Reading a minibinder interface on the flagellar secretion chaperone FliS

The surface we are covering is a broad, mostly helical stretch of FliS, a flagellar secretion chaperone from Eubacteriales, where hydrophobic patches alternate with charged side chains. Against it lies a minibinder of 69 residues, folded into three helices.

The target sequence: MALKNPYAKYANERVTTASPAELTLMLYEGAIKFCNIAKLDIEKGELGDAMGNVQKARKIIVELQSTLDFQYPVAKDFDIIYNYIFQLMVTANREHTVEAVDAILVELRELRDAWKQVMKAAKNPT

The starting binder: SIEEKKRELRRLPDLDADESTDEDDDRFFELMEELRDERQKQTNALVDLMDNGSPEARKLIFDHARRHQ

The two are predicted to dock like this:
Amino acid sequence: MALKNPYAKYANERVTTASPAELTLMLYEGAIKFCNIAKLDIEKGELGDAMGNVQKARKIIVELQSTLDFQYPVAKDFDIIYNYIFQLMVTANREHTVEAVDAILVELRELRDAWKQVMKAAKNPT
Amino acid sequence: SIEEKKRELRRLPDLDADESTDEDDDRFFELMEELRDERQKQTNALVDLMDNGSPEARKLIFDHARRHQ
């Protein structure tokens, strides 16, 4: 059925032009979002909600780690980083502090930014 | 379809959103599982570039990992 929205064809074109490896980027962005919400939860004193949102971010990290393909040597380095992030998430759920969640966010944003740089390099291989 | 699932997933992890509903979160994780194989195919191409074609890209990940050994 044709859409009545005059911008529908532009939305469809965006979907079909996805860049390489964007699905992993979307998982990093999701983990960042859950951690940002967890910080707001802590600031409001809603510690049960904060714990739940950190656990959702952790679920994303577990998915990323469990799907590493160790035929590629770089997977060892991702495994080290994901183990560290997992430990930070355990700490955040124990301590319930904005500082502990910020430590997680530092690592996630660095991964997200590195992944973006690699996606850009994939477009311009040498 | 895979393309519809990709589009829906693309909407859910919007960094500008300060909140999400439990329904949105459940859908995000459902899509994560349904798109696992597609994501792995995309990822393998990129990590192959890291290992075999871009020393600069490989160094980014190496340096990050070394900080946490």
């Amino acid at each position: 059925m044709a859409l009545k929205n005059p911008y529908a064809k532009y939305a469809n074109e965006r979907v079909t032009t996805a860049s390489p490896a964007e699905l992993t980027l979307m998982l990093y962005e999701g983990a960042i979002k859950f951690c940002n919400i967890a910080k707001l939860d802590i600031e409001k004193g809603e510690l049960g909600d904060a714990m739940g949102n950190v656990q959702k971010a952790r679920k994303i990290i577990v998915e990323l780690q469990s799907t590493l393909d160790f035929q590629y040597p770089v997977a060892k380095d991702f495994d080290i980083i994901y183990n560290y992030i997992f430990q930070l998430m355990v700490t955040a759920n124990r301590e319930h502090t904005v500082e502990a969640v910020d430590a997680i966010l530092v690592e996630l944003r660095e991964l997200r930014d590195a992944w973006k740089q690699v996606m850009k390099a994939a477009k311009n291989p040498t | 379809s895979i393309e519809e699932k990709k589009r829906e997933l693309r909407r859910l992890p919007d960094l500008d959103a300060d909140e999400s509903t439990d329904e949105d979160d459940d859908r995000f994780f459902e899509l994560m599982e349904e798109l696992r194989d597609e994501r792995q195919k995309q990822t393998n191409a990129l990590v192959d570039l890291m290992d075999n074609g871009s020393p600069e890209a490989r160094k980014l990940i190496f340096d990050h990992a070394r900080r946490h050994q």

The binder's first helix lies by Glu22, Met26 and Glu29 of the target. Its long second helix runs from the target's Phe34 and Lys56, past Leu23 and Glu63, to Tyr72 and Trp115, and its third reaches Ile81 and Glu107. All the structures and binding effects we discuss come from computer prediction, with no laboratory measurement behind them. Each mutant is made from, and compared with, the best design so far, which we call the incumbent. Mutations are always in the binder.

1. We begin in the second helix with Phe29Lys, and the modelled interaction gets weaker. The phenylalanine rests against the target's Phe34, Lys56, Lys59 and Ile60. Lysine gives up those contacts and puts a positive charge near Lys59, while the binder's neighbouring Phe28 loses hold of Phe34. Lost packing and charge repulsion probably both count against it. The starting design remains the incumbent.

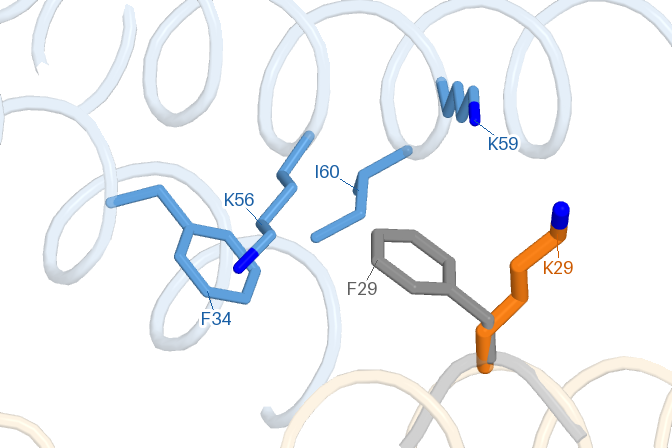
Phe29Lys beside the target's Phe34, Lys56, Lys59 and Ile60, with the old side chain in gray, the new one in orange and target residues in blue. Throughout, dashed lines are the polar contacts of just the one model drawn; the text follows the consensus of the predictions, so the two can differ.

2. Leu49Phe, near the far end of that helix, makes the modelled interaction stronger. Leucine reaches only the target's Ala122, whereas phenylalanine also meets Tyr7, Val118 and Ala121. Alanines leave room for a large neighbour, and the ring seems to cover nonpolar surface that leucine leaves open. The binder's His64 and His68 lose some contact with the target's Glu107, but this mutant still becomes the incumbent.

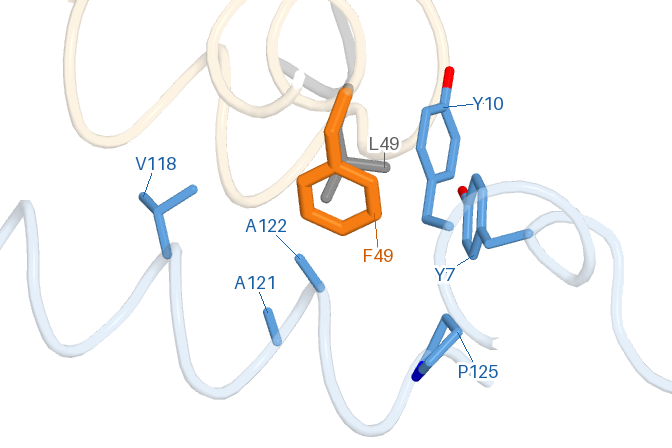
Leu49Phe with the target's Tyr7, Val118, Ala121 and Ala122.

3. Next come Lys6Arg in the first helix and Val47Phe in the second, and together they give a stronger modelled interaction. Position 6 trades a contact with the target's Leu23 for a salt bridge to Glu22. At 47, valine touches Tyr72 and Val74 of the target; phenylalanine keeps these and extends to Leu68, Ala75, Phe78 and Trp115. Filling such an aromatic pocket is an attractive explanation, though we cannot divide the credit between the mutations. Both are carried forward.

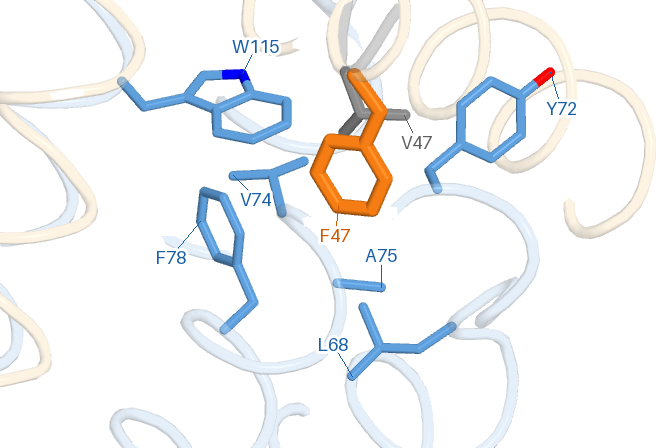
Val47Phe among the target's Leu68, Tyr72, Val74, Ala75, Phe78 and Trp115.

4. With Phe47Met in the second helix and Ala65Glu in the third, the modelled interaction gets weaker. Methionine stays in the pocket but no longer reaches the target's Leu68 or Trp115. Glutamate keeps alanine's contacts with the target's Asp77, Ile80 and Ile81, but brings its negative charge close to that of Asp77. The emptier pocket, the repulsion or both could be responsible, and we keep neither mutation.

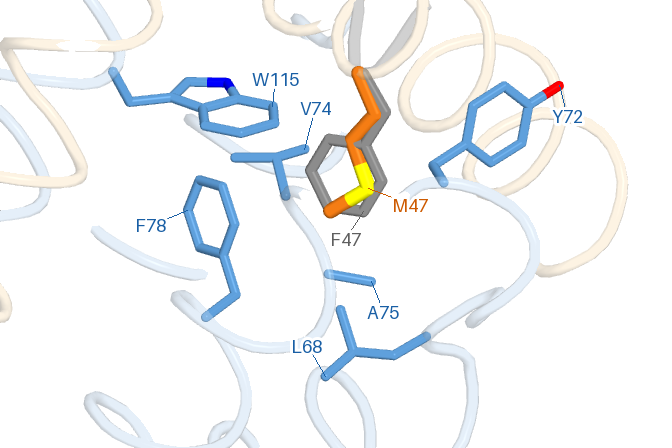
Phe47Met with the target's Leu68, Tyr72, Val74, Ala75, Phe78 and Trp115.

5. Gln40Arg, midway along the second helix, leaves the modelled interaction about the same. Glutamine makes a hydrogen bond to the backbone of the target's Thr67. Arginine still leans against that residue but loses the bond, and its charge finds no salt bridge. Apparently little depends on this one hydrogen bond. The incumbent stays.

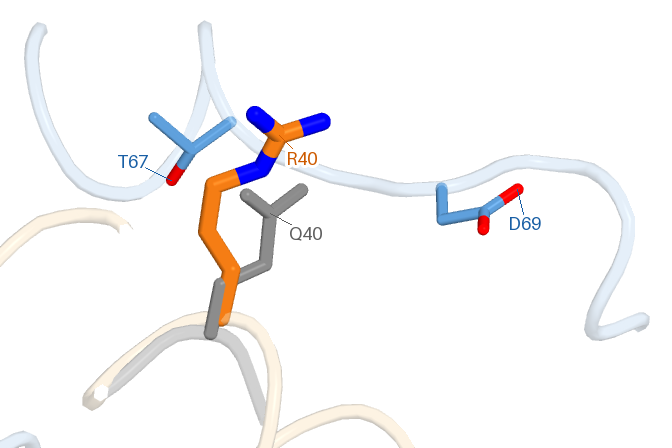
Gln40Arg near the target's Thr67 and Asp69.

6. Now take Phe49Leu with Asp51Leu, both late in the second helix: the modelled interaction gets weaker. Going back to leucine at 49 gives up the target's Val118 and Ala121. Asp51 touches the target's Pro73 and Val74 and hydrogen-bonds to the backbone of Val74, while its replacement keeps only the Pro73 contact. Since the first mutation undoes the gain of mutant 2, it could account for the result alone, and the value of Asp51 stays uncertain. We retain Phe49 and Asp51.

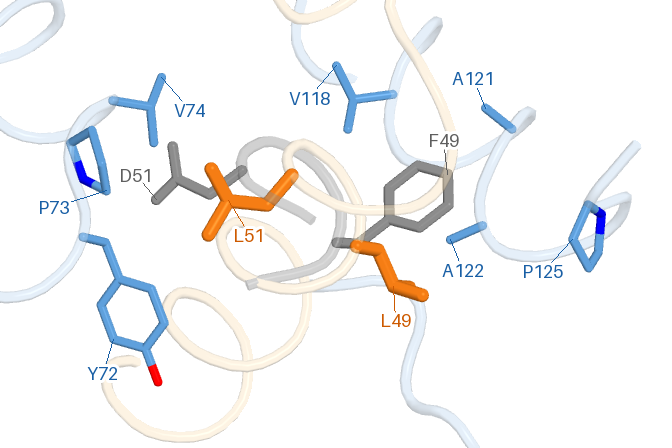
Phe49Leu and Asp51Leu with the target's Pro73, Val74, Val118, Ala121 and Ala122.

7. Asp18Gly, in the loop after the first helix, comes with Phe29Ile, and the result is a weaker modelled interaction. Residue 18 only grazes the target in either form. Isoleucine at 29 holds on to the target's Lys59 but loses Phe34, Lys56 and Ile60. It is hydrophobic, but short and branched near the backbone, so it may simply lack the reach. Glycine could also loosen the loop, so the cause is not settled. Both mutations are dropped.

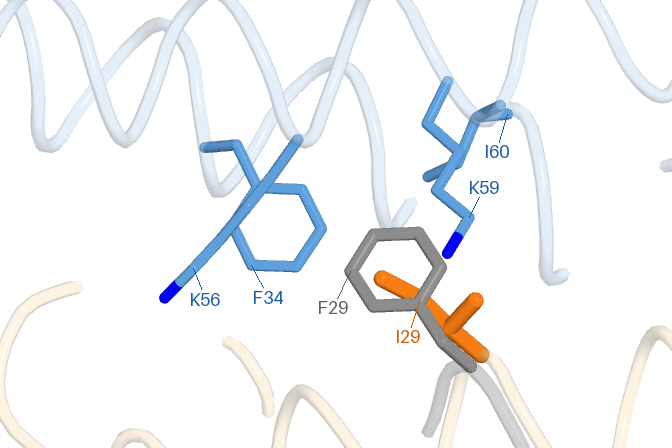
Phe29Ile facing the target's Phe34, Lys56, Lys59 and Ile60.

8. When we make Arg39Phe, in the middle of the second helix, the modelled interaction gets weaker. Look at how much this arginine does: it lies along the target's Leu23, Thr24 and Leu27, forms a salt bridge with Glu63 and hydrogen-bonds to Thr67. Phenylalanine finds plenty to touch, including Leu64, but can make neither polar bond. This site seems to suit a long hydrocarbon stem with a charged tip, and Arg39 stays.

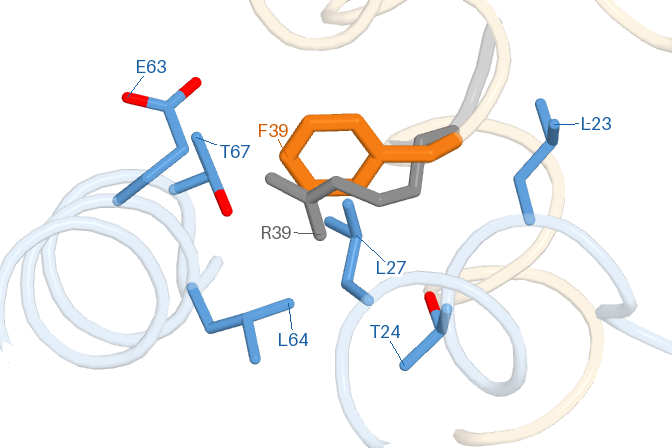
Arg39Phe with the target's Leu23, Thr24, Leu27, Glu63, Leu64 and Thr67.

9. His68Phe, at the end of the third helix, makes no real difference to the modelled interaction. Histidine sits against the target's Tyr84 and hydrogen-bonds to Glu107. Phenylalanine loses the bond but touches both residues and adds Ile81, while the binder's Arg67 picks up a salt bridge to Glu107. The gains and losses plausibly cancel, and the incumbent stands.

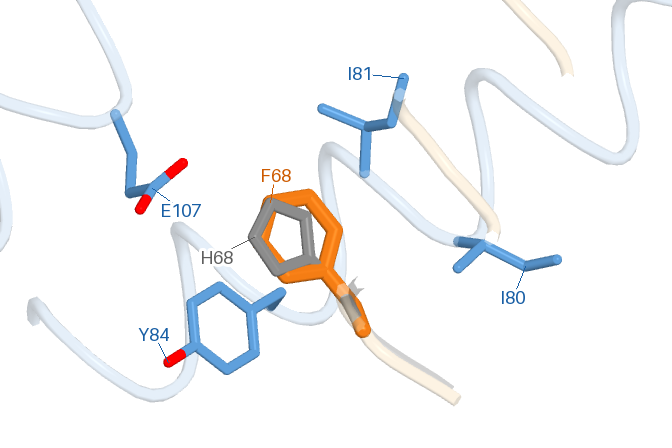
His68Phe beside the target's Ile81, Tyr84 and Glu107.

10. We return to the first helix for Pro13Leu, and the modelled interaction gets stronger. In the incumbent, the proline has no consistent contact with the target; leucine settles against Met26 and Glu29. Its neighbours engage too: the binder's Arg6 reaches Met26, Arg10 forms a salt bridge with Glu29, and the backbone of Leu12 hydrogen-bonds to the target's Lys33. Farther off, the binder's Asp22 loses its salt bridge to Lys56. Proline lacks the amide hydrogen that helices use, so replacing it may help this whole segment seat itself. This is our new incumbent.

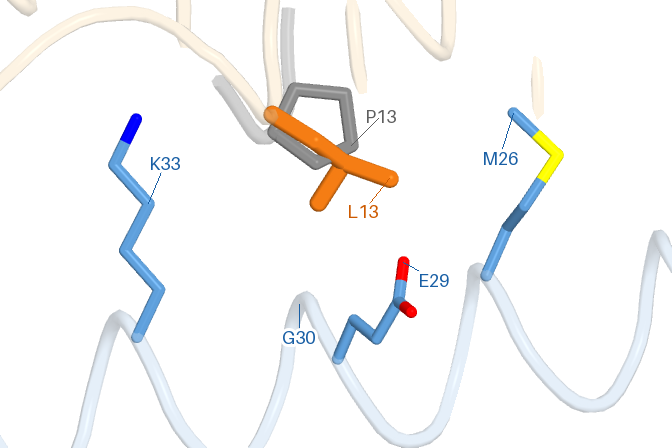
Pro13Leu with the target's Met26, Glu29, Gly30 and Lys33.

11. Pairing Arg6Met in the first helix with Gln42Glu in the second leaves the modelled interaction essentially unchanged. Methionine loses the salt bridge to the target's Glu22 but stays against Glu22, Leu23 and Met26. Glutamate keeps glutamine's hydrogen bonds to the backbone of the target's Glu22 and Leu23 and adds one to Ala21, as suits an acid near the start of a target helix. The binder's Asp22 also regains Lys56. The mutations may each be neutral or may offset one another; neither is kept.

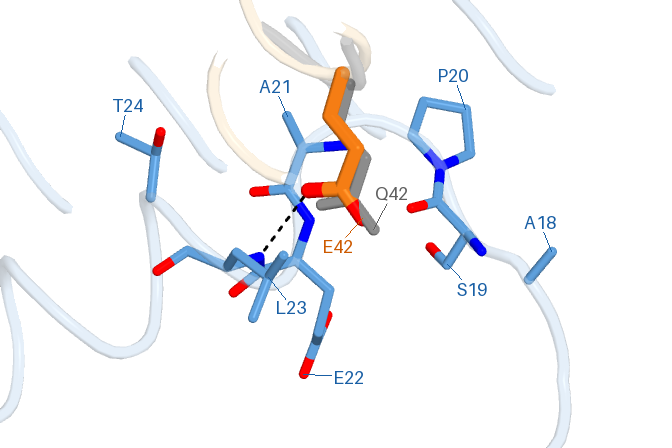
Gln42Glu next to the target's Ala21, Glu22, Leu23 and Thr24.

12. After Asp25His, early in the second helix, the modelled interaction is much as before. Both side chains touch the target's Phe34 and Lys56, and histidine replaces the salt bridge to Lys56 with a hydrogen bond. The binder's Ser20 also loses its bond to the target's Lys33. A negative charge at 25 appears dispensable, at least when a polar partner for the lysine remains. We stay with the incumbent.

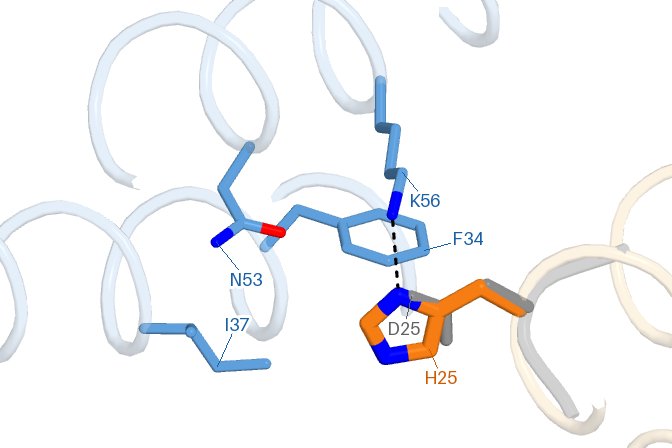
Asp25His near the target's Phe34 and Lys56.

13. Ile61Leu, in the third helix, gives us a weaker modelled interaction. Isoleucine contacts the target's Val74 and Phe78; leucine keeps Phe78 but exchanges Val74 for Ala114. The binder's His64 and His68 gain contacts with the target's Glu107, evidently without making up the difference. These side chains have the same atoms and differ in where they branch, so the likely lesson is one of shape. Ile61 is retained.

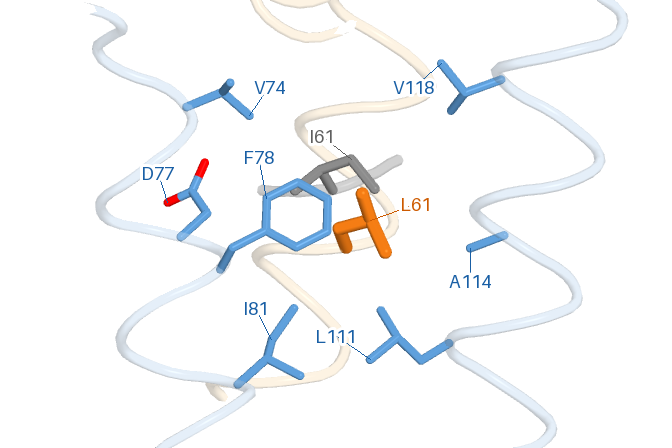
Ile61Leu among the target's Val74, Phe78 and Ala114.

14. For Leu46Glu, in the second helix, the modelled interaction holds about level. Leucine lies against the target's Ala21, Trp115, Val118 and Met119, and glutamate keeps all but Met119. We would normally expect a penalty for putting a charge on such a hydrophobic surface, and the contacts do not explain its absence. With nothing gained, leucine stays.

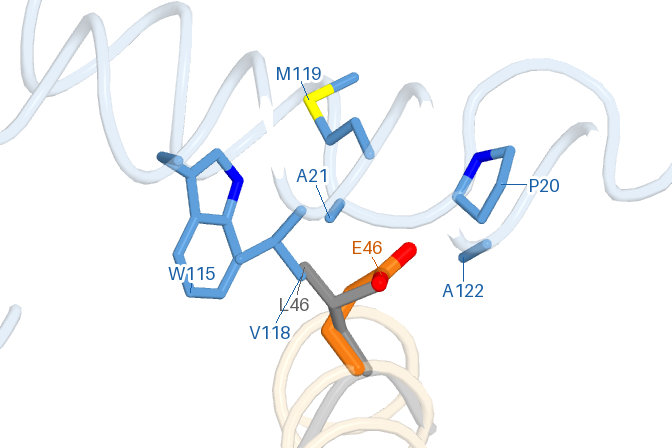
Leu46Glu with the target's Ala21, Trp115, Val118 and Met119.

15. Glu3Gln, at the start of the first helix, has no appreciable effect on the modelled interaction. Glutamate merely brushes the target's Thr16 and Thr17, and glutamine rests against Val15 instead. This is the fringe of the interface, where removing a charge with no partner probably matters little. The incumbent is unchanged.

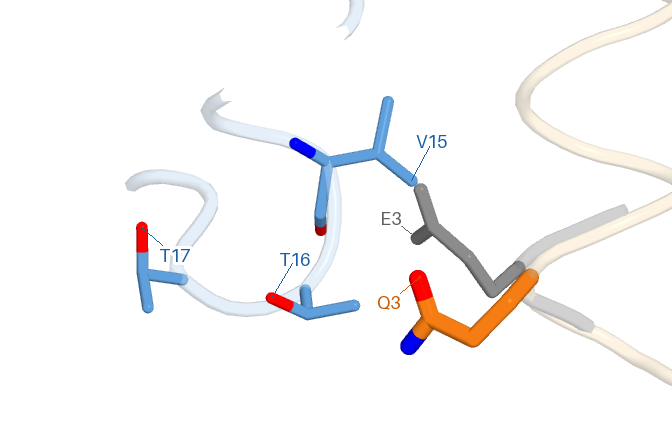
Glu3Gln by the target's Val15, Thr16 and Thr17.

16. Arg10Phe and Leu13Val, both in the first helix, leave the modelled interaction roughly where it is. Phenylalanine keeps arginine's contact with the target's Met26 but cannot form its salt bridge to Glu29. Valine, like leucine, touches Met26 and Glu29. This suggests that the gain in mutant 10 depends neither on that salt bridge nor on leucine specifically, although the new ring could be compensating. We carry neither mutation forward.

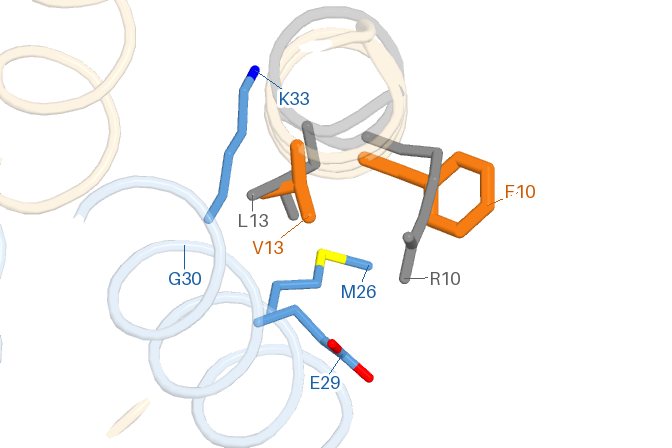
Arg10Phe and Leu13Val with the target's Met26, Glu29, Gly30 and Lys33.

17. Phe29Met brings us back to the second helix, and the modelled interaction comes out about the same. Methionine keeps the ring's contacts with the target's Phe34, Lys56, Lys59 and Ile60. Compare lysine and isoleucine at this position, which both lose much of that patch. We can infer that an uncharged side chain with enough reach is what fits here, and that it need not be aromatic. Phe29 remains in the incumbent.

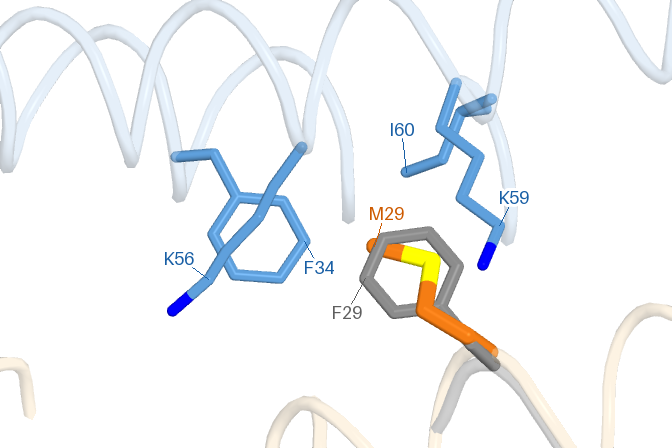
Phe29Met against the target's Phe34, Lys56, Lys59 and Ile60.

18. With Asp25Glu, a turn earlier in that helix, the modelled interaction is again little changed. The longer acid still touches the target's Phe34 and still forms the salt bridge to Lys56. Lysine is flexible and can presumably meet either length. Taken with the histidine in mutant 12, this marks 25 as a position that tolerates several polar residues. We keep the aspartate.

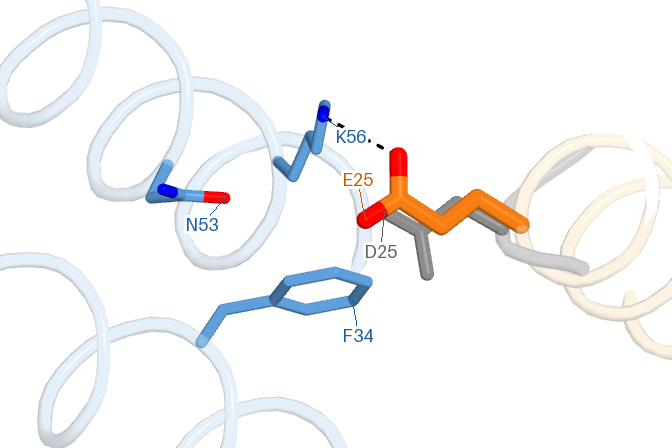
Asp25Glu beside the target's Phe34 and Lys56.

19. Ser20Asn in the loop and Leu60Ile in the third helix produce no clear shift in the modelled interaction. Asparagine preserves serine's hydrogen bond to the target's Lys33, and isoleucine preserves leucine's contacts with Ala114 and Gln117. Elsewhere, the binder's Met50 loses touch with the target's Trp115. Exchanging these isomers seems to matter less here than at neighbouring 61, perhaps because the same partners stay in reach. The incumbent holds.

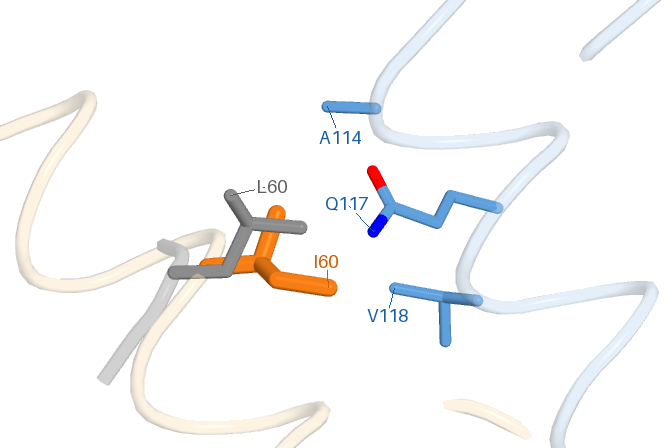
Leu60Ile with the target's Ala114, Gln117 and Val118.

The best design overall is therefore mutant 10, which carries Lys6Arg, Pro13Leu, Val47Phe and Leu49Phe. Its modelled interaction is far stronger than that of the starting binder, and its interface is predicted with confidence.

The final binder: SIEEKRRELRRLLDLDADESTDEDDDRFFELMEELRDERQKQTNALFDFMDNGSPEARKLIFDHARRHQ

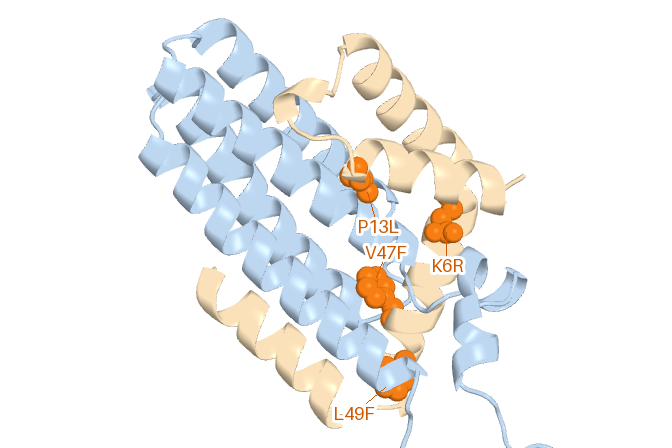
The whole final complex, with the target in pale blue, the binder in pale orange and the side chains that differ from the start as orange spheres.

So what does FliS want from a binder? The predictions favor large hydrophobic side chains late in the second helix. Phenylalanine at 49 covers the target's Val118, Ala121 and Ala122, and phenylalanine at 47 fills the pocket lined by Tyr72, Phe78 and Trp115, though 47 is only ever changed in company. They also favor isoleucine at 61 against the target's Val74 and Phe78, phenylalanine or methionine at 29 across Phe34 and Ile60, and a nonpolar residue such as leucine at 13 against Met26. Among the polar contacts, the clearest preference is for arginine at 39, bonded to the target's Glu63 and Thr67. Binder positions 3, 25, 40 and 68, and more surprisingly 46, accept the substitutions tried.

The predictions argue against proline at 13, shrinking the side chain at 49, changing the branching at 61, and trading the polar bonds of Arg39 for bulk. They also disfavor a positive charge beside the target's Lys59 and, less certainly, a negative one beside its Asp77. What they favor is a side chain shaped to fill each hydrophobic patch, with charges placed where the target offers an opposite partner.